# Designing a nanobody against L-rhamnose mutarotase

A tryptophan sits on a strand of L-rhamnose mutarotase from Thermoplasmata, and the CDR3 loop of our starting nanobody reaches in to touch it. The nanobody's other loops and part of its framework lie against a largely polar stretch of helix and loop nearby.

The target sequence: MRYAFHLRLKEGSEEEYTRRHKNVWPEMLDLLKRAGIRNYSIFIDGTDVFGYWECDNPSATLSAINNSEINSKWQTFMSDIIITPPAERTGTGMDEVFYLP

The starting binder: QVQLQESGGGLVQPGGSLRLSCAASGFTLEDYYTSWVRQAPGEGREWVSGINGGDGSTDYADSVKGRFTIARDNVKNTLYLLMDSLKSDDTAVYYCAKGFSSSPKYGFFFAFSWGQGTQVTVSS

Computed backbone of the complex, before any changes:
């Protein structure tokens, strides 16, 4: 299963976003691996951030991430530079419109 | 829509107690990791406590461990923070926060919702 997302950053936060992702907490990296996330890449263009990742079992991955203390702490840490959507159904996911195996 | 409404803040003397509430709608507390975070003036947000949606296990920041208790009422869909032995360092706006969504299509790391906050002031 392949997934992509798009985020917006607050103006002036681009370098800080990059710096934080060069220093991802070891415990957060361990969570991502234990959750079965593979081929995870994040791309940035100005204040636009695009991510791509894969997993074999989406339900297991969601359960591991959604019920994680370390992800809660990481999201709190990142909340000062990411523009949070309005209080509505959360999501930054994108539709796949092309795939070449 | 996901909505979170904090209440129960106020002015309290050092050593005092407060109970914060967070009424949740648009999702079920049992399905998500939920937490309390706080922000003191001029500072970033600090994670305070969290509760696992599934098994109800709890954790706390070292700065509040032994003084604060996170709890939930699944019937009222309400998250609580019971704060005892309050100190001036606990002065902040307190927010309840919902972890991430029901589908990987919507992403994981940045789908974070919170309410408007409730002010807690601890002063002598």
């Amino acid at each position: 299963m392949r997934y992509a997302f798009h985020l917006r950053l607050k103006e002036g936060s681009e370098e800080e976003y990059t710096r934080r992702h060069k220093n991802v907490w070891p415990e957060m990296l361990d969570l991502l691996k234990r959750a079965g996330i593979r081929n995870y890449s994040i791309f940035i263009d100005g204040t636009d951030v695009f991510g791509y990742w894969e997993c074999d079992n989406p339900s297991a991955t969601l359960s591991a991430i959604n019920n994680s203390e370390i992800n809660s702490k990481w999201q709190t840490f990142m909340s000062d530079i990411i523009i949070t959507p309005p209080a509505e159904r959360t999501g930054t996911g994108m539709d796949e419109v092309f795939y070449l195996p | 829509q996901v909505q979170l409404q904090e209440s129960g803040g106020g002015l309290v003397q050092p050593g005092g107690s407060l109970r914060l509430s967070c009424a949740a709608s648009g999702f079920t507390l049992e399905d998500y990791y939920t937490s309390w975070v706080r922000q003191a003036p001029g500072e970033g947000r600090e994670w305070v406590s969290g509760i696992n949606g599934g098994d109800g296990s709890t954790d706390y920041a070292d700065s509040v461990k032994g003084r604060f208790t996170i709890a939930r009422d699944n019937v009222k869909n309400t998250l609580y923070l019971l704060m005892d032995s309050l100190k001036s360092d606990d002065t902040a706006v307190y927010y309840c926060a919902k972890g991430f969504s029901s589908s990987p299509k919507y992403g994981f790391f940045f789908a974070f919702s919170w309410g408007q906050g409730t002010q807690v002031t601890v002063s002598s």

Residues are numbered sequentially along each chain, not by an antibody scheme. Every structure here is predicted, and every verdict on binding is inferred from those predictions without measurement. Each variant is built from, and compared with, the best design so far, the incumbent.

1. What happens with Y33L/N52H? The binder's Y33, in CDR1, rests against target N67, S68, E69 and S72, while N52, in CDR2, hydrogen-bonds to the backbone of N67. The pair is predicted to be very harmful. The variant finds no reliable position on the target, perhaps because both substitutions disturb the hold on one short stretch, though we cannot divide the blame.

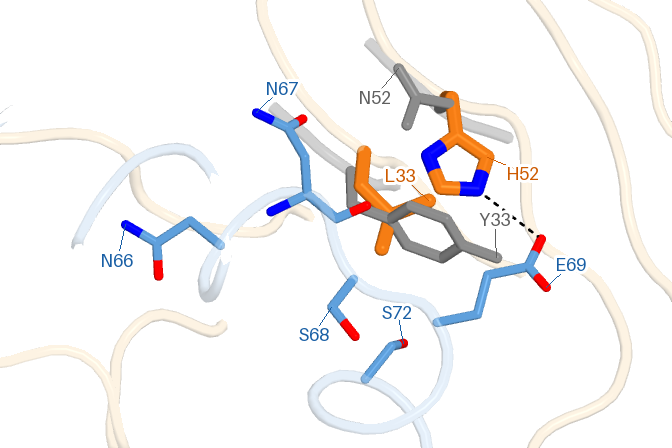
Y33L/N52H beside target N67, S68, E69 and S72, with old side chains gray, new ones orange and target residues blue. Only one of the repeated predictions is pictured each time, with dashes for its possible hydrogen bonds; the discussion ignores those that don't recur across predictions.

2. What does G53N do, adding a side chain where CDR2 only grazes target N67? By the model, this variant is less likely to bind. Its placement is too uncertain to read contacts from, but asparagine may be too large or too polar for the spot.

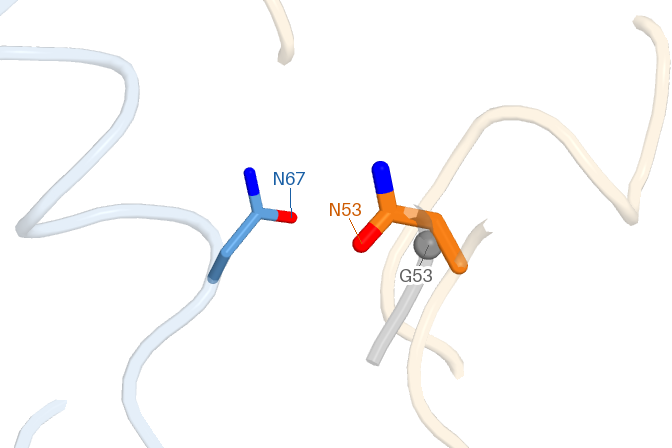
G53N next to target N67.

3. In CDR3, S101 hydrogen-bonds to target N66 through its backbone, so does the side-chain substitution S101L matter? It is predicted to do great harm, and no dependable complex emerges. Leucine may crowd or reshape the loop, since even a backbone contact needs a side chain that fits.

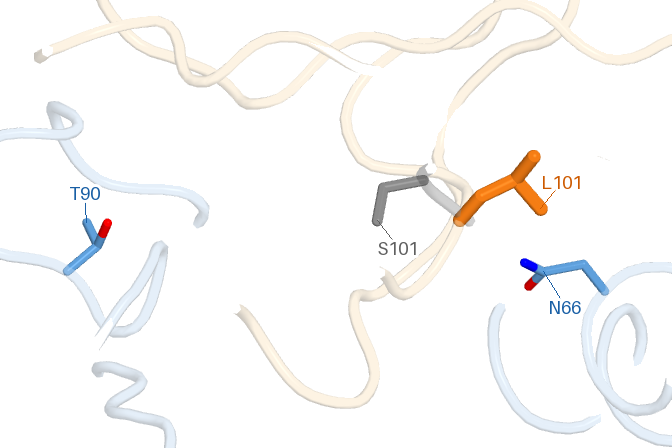
S101L with target N66 and T90.

4. How does CDR3 respond to S103D/F108I/F109Y? S103 brushes target L62, F108 lies against I37, W53 and I65, and F109 meets M28, L32 and Y40. The variant is more likely to bind, by the model, and becomes the incumbent. D103 still only brushes L62, I108 contacts target F5, I37 and W53, and Y109 reaches F5 and L7, while binder P104 loses W53. The new side chains may fit these hydrophobic strand residues better, but none can be credited alone.

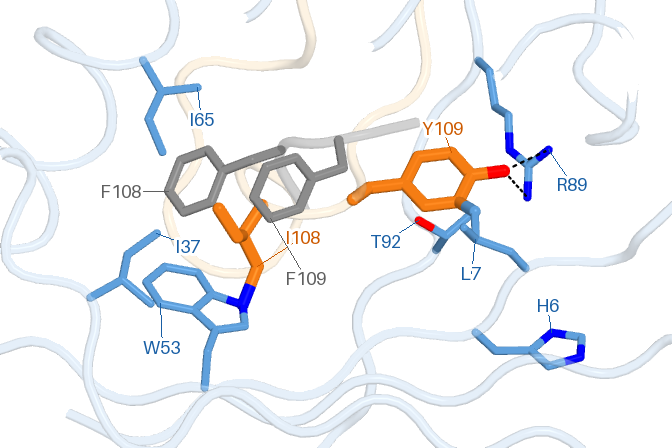
F108I/F109Y among target L7, I37, W53 and I65.

5. Y33T keeps a hydroxyl and removes the ring that covers target N67, S68, E69 and S72, at a residue whose backbone now also bonds to that of N66. What follows? The model makes binding far less likely and offers no trustworthy arrangement of the chains. With only one substitution involved, we can infer that tyrosine's broad ring probably supplies a surface that threonine cannot.

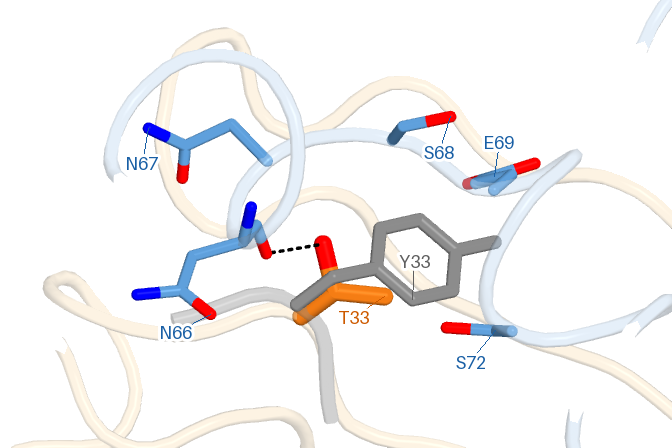
Y33T with target N66 through E69 and S72.

6. What about N52R/F110G, which lengthens one side chain and deletes another? Binder N52 bonds to the backbone of target N67, and F110, in CDR3, by now only skims Q75. The pair is predicted to be helpful and is carried forward. R52 keeps the hydrogen bond and also leans on N67, G110 just reaches T92, and binder F112 loses target T76. Arginine's added contact could explain the gain, as could the room that glycine frees.

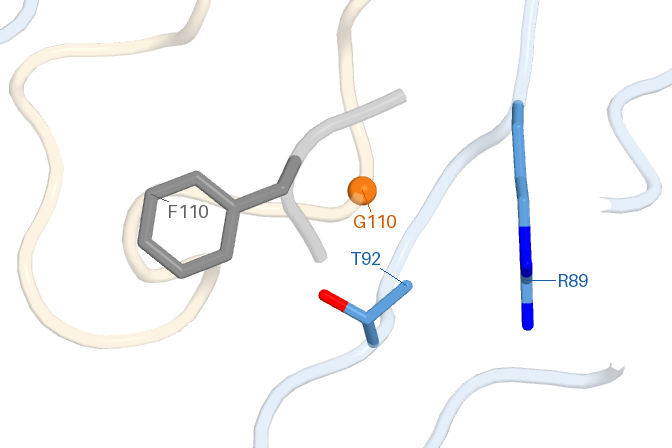
F110G near target R89 and T92, with the old binder overlaid on the new pose.

7. Now take two CDR3 aromatics: Y106 sits on target G91 and bonds through its backbone to T92, and F112 presses on Q75. How does Y106G/F112H fare? It is much less likely to bind, by the model, which cannot place it with confidence. Glycine may loosen the loop, or histidine may cover Q75 poorly, and this variant does not separate the two.

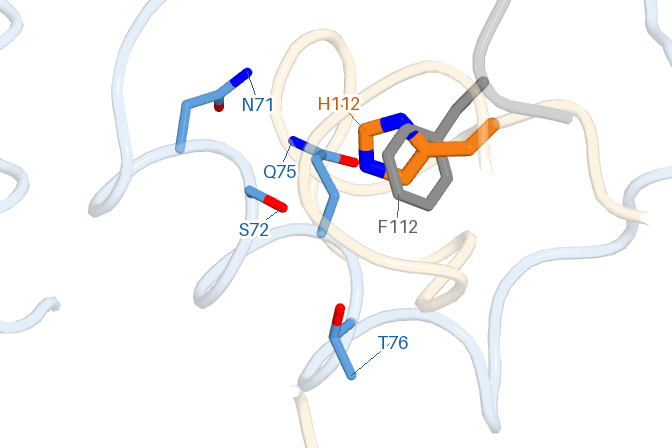
F112H near target S72, Q75 and T76, with the variant overlaid on the earlier design's pose.

8. What if Y106V alone replaces that tyrosine beside target G91 and T92? The substitution is predicted to be harmless but brings no clear gain, so the incumbent stays. V106 still touches G91, keeps the backbone hydrogen bond to T92 and adds a link between their backbones. The ring appears dispensable here, probably because the main chain does much of the work.

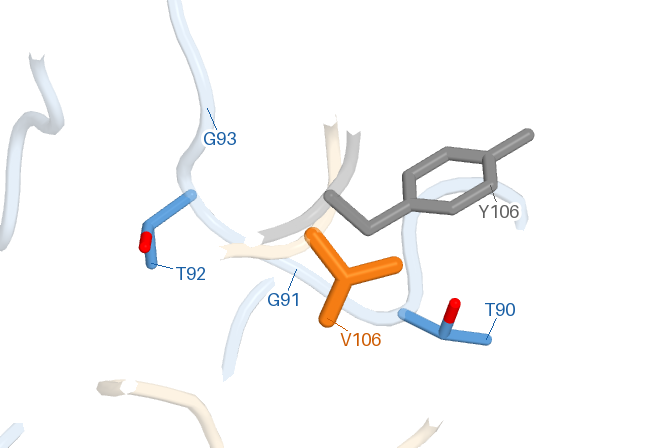
Y106V along target T90 through G93.

9. Binder R52 both leans on and bonds to target N67, while Y106 holds G91 and T92. Where does R52P/Y106N leave us? Binding becomes far less likely, by the model. P52 hardly reaches N67, and N106 keeps the backbone bond to T92 but loses G91. Proline cannot donate a hydrogen bond and may distort CDR2, although asparagine could share the blame.

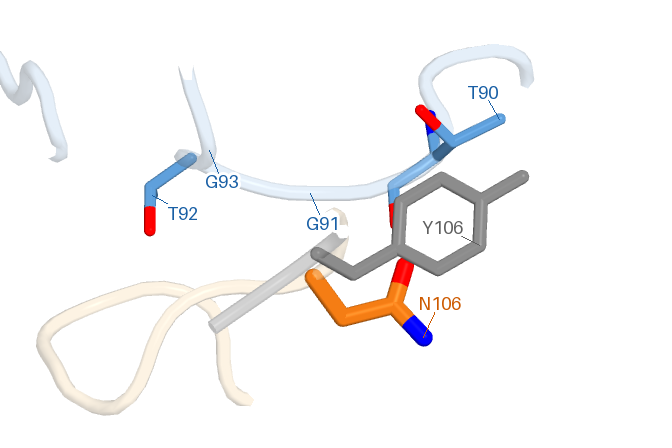
Y106N along target T90 through G93.

10. What comes of Y33W/D103T, which enlarges the ring over target N67, S68, E69 and S72 and removes a charge in glancing contact with L62? The combination is predicted to be harmful. W33 keeps tyrosine's contacts and adds backbone hydrogen bonds to N66 and N67, while T103 stays marginal. Binder Y32 and Y109 gain target N66 and W74 respectively, but R52 stops resting on N67 and F100 on Q75. The larger ring may displace its neighbours, though these mixed changes do not clearly explain the result.

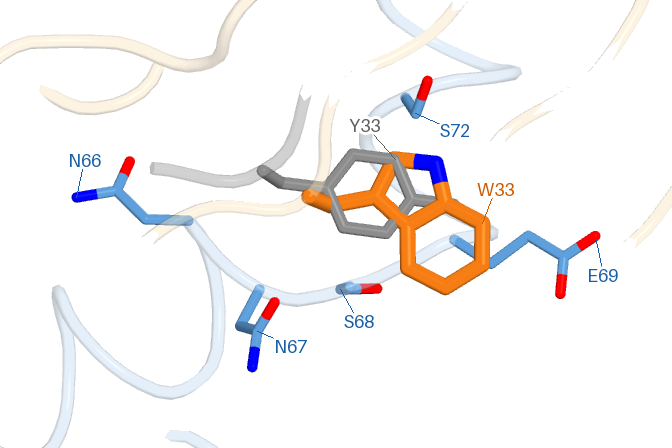
Y33W with target N66 through E69 and S72.

11. Y32K/F100E introduces two charges, one where CDR1's Y32 grazes target N67 and one where CDR3's F100 covers Q75 and bonds through its backbone to N66. What is the effect? The predicted harm is large. K32 has no lasting target contact and E100 scarcely meets N66, although binder P104, K105 and I108 pick up target W53, G93 and Q75 respectively. Losing phenylalanine's contacts is a plausible cause, but lysine's part is unknown.

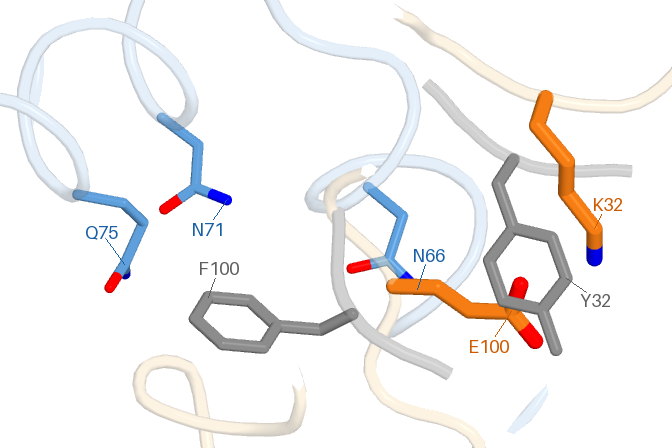
Y32K/F100E with target N66, N71 and Q75.

12. In the incumbent, Y109 nestles against target F5, L7 and Y40 and hydrogen-bonds to Y40. Can leucine do this job in Y109L? The model finds the variant less likely to bind. L109 touches only Y40, without the hydrogen bond. Being hydrophobic seems insufficient here, and tyrosine's reach, perhaps with its hydroxyl, probably makes the difference.

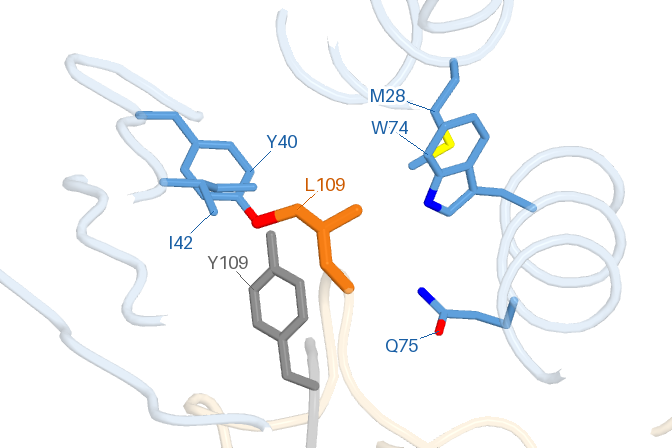
Y109L near target M28, Y40 and W74, with the old binder overlaid on the new pose.

13. What does G110Y bring to a binder position that only just reaches target T92? It is predicted to be very harmful. Y110 makes only faint contact with target P85 and T92, while binder W114 gains T84 and Y33 loses S68. Such scattered changes suggest that the ring shifts the binder while earning little contact of its own.

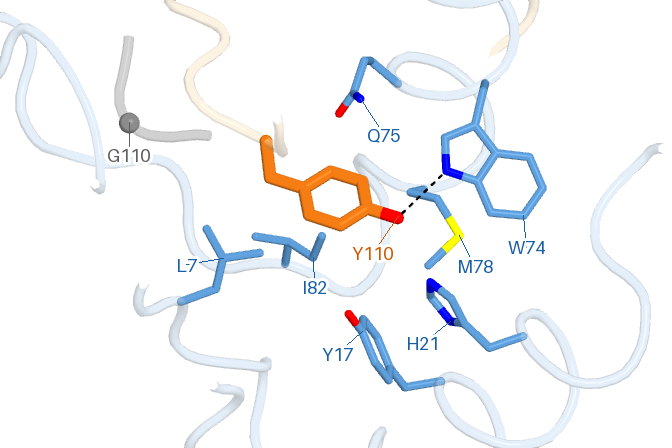
G110Y near target L7, W74, Q75 and M78, with the old binder overlaid on the new pose.

14. The backbone of binder G53 now hydrogen-bonds to target N67. What does the extra methyl group of G53A do? This variant is more likely to bind, by the model, and takes over as the incumbent. A53 makes the same bond, so the contacts do not explain the gain. Alanine may steady CDR2 while fitting where the larger asparagine did not, though that was tried in an earlier design.

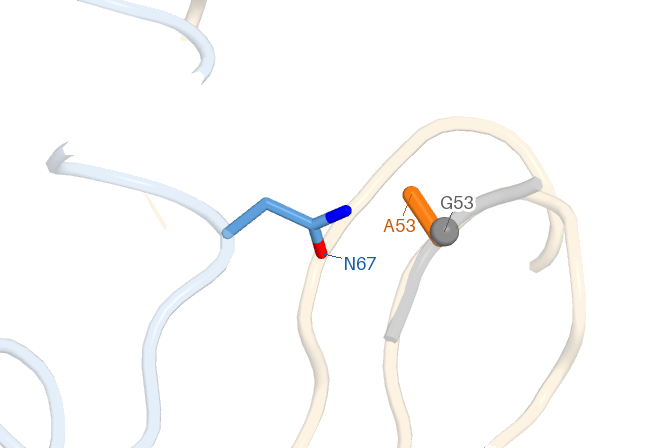
G53A next to target N67.

15. How does Y33Q/G110Y/A111K turn out? Binder Y33 spans target N67, S68, E69 and S72, G110 skims T92, and A111, also in CDR3, has no stable partner on the target. The model rates binding much less likely and settles on no convincing complex. Removing the ring at 33 and adding one at 110 were each predicted to be harmful alone, so we learn little about the lysine.

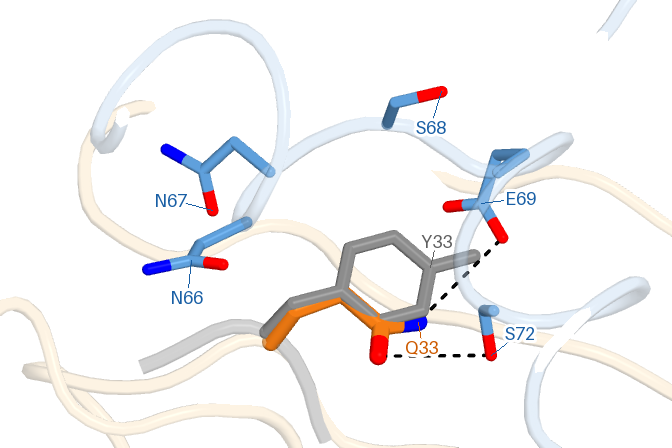
Y33Q with target N66 through E69 and S72.

16. And R52W/G110L, with hydrophobic side chains where R52 lies on target N67 and G110 brushes T92? The pair is predicted to be highly harmful, leaving no reliable contacts to inspect. Leucine may crowd position 110 as tyrosine seems to, and tryptophan may suit the polar target loop poorly, but neither is tested alone.

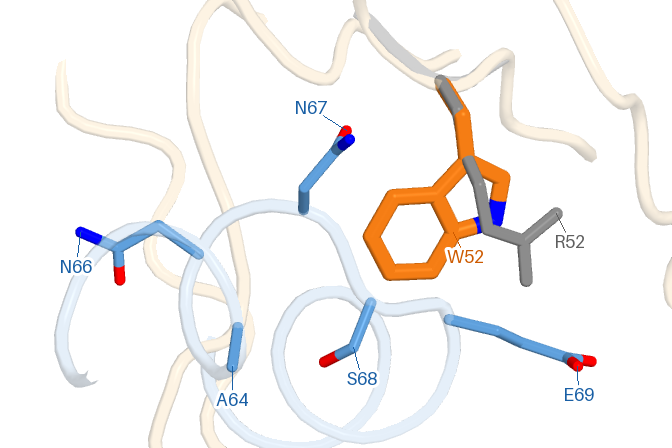
R52W near target N66, N67 and S68, with the variant overlaid on the earlier design's pose.

The best design overall is variant 14, which carries N52R/G53A/S103D/F108I/F109Y/F110G. By the model, it is far more likely to bind than the starting design, and its interface is predicted with confidence.

Its sequence: QVQLQESGGGLVQPGGSLRLSCAASGFTLEDYYTSWVRQAPGEGREWVSGIRAGDGSTDYADSVKGRFTIARDNVKNTLYLLMDSLKSDDTAVYYCAKGFSSDPKYGIYGAFSWGQGTQVTVSS

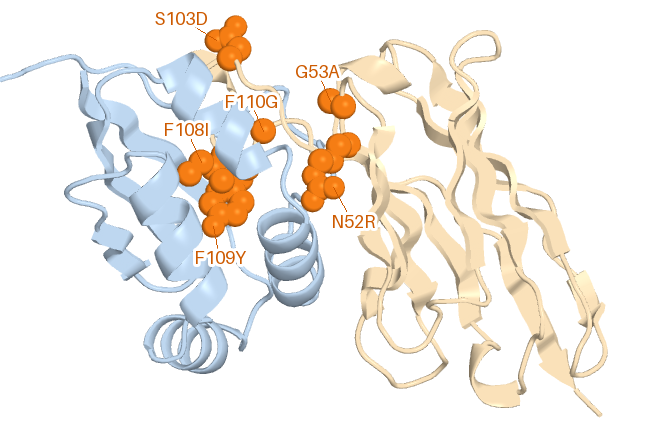
The whole final complex, with the target pale blue, the binder pale orange and side chains that differ from the start as orange spheres.

So what does this target want from a binder? At its hydrophobic strands, the predictions favor a CDR3 that sets P104 against target Y3, I108 against W53 and Y109 against F5 and L7, with tyrosine preferred to leucine at 109. Along the polar stretch from target N66 to S72, they favor tyrosine at binder position 33, alanine at 53 and a small residue such as serine at 101. Arginine at 52, aspartate at 103 and isoleucine at 108 belong to helpful combinations but are never tested alone.

On the target helix, binder F100 and F112 cover Q75 and seem worth keeping, although each is only replaced alongside another substitution. Framework residues V37, R45, W47 and W114, never varied, contact the stretch from E69 to S79. Binder position 106 holds target T92 through its backbone and accepts tyrosine or valine. Above all, the predictions favor keeping the ring at 33 and avoiding bulk at 53, 101 and 110, where small side chains, or none, appear to fit best.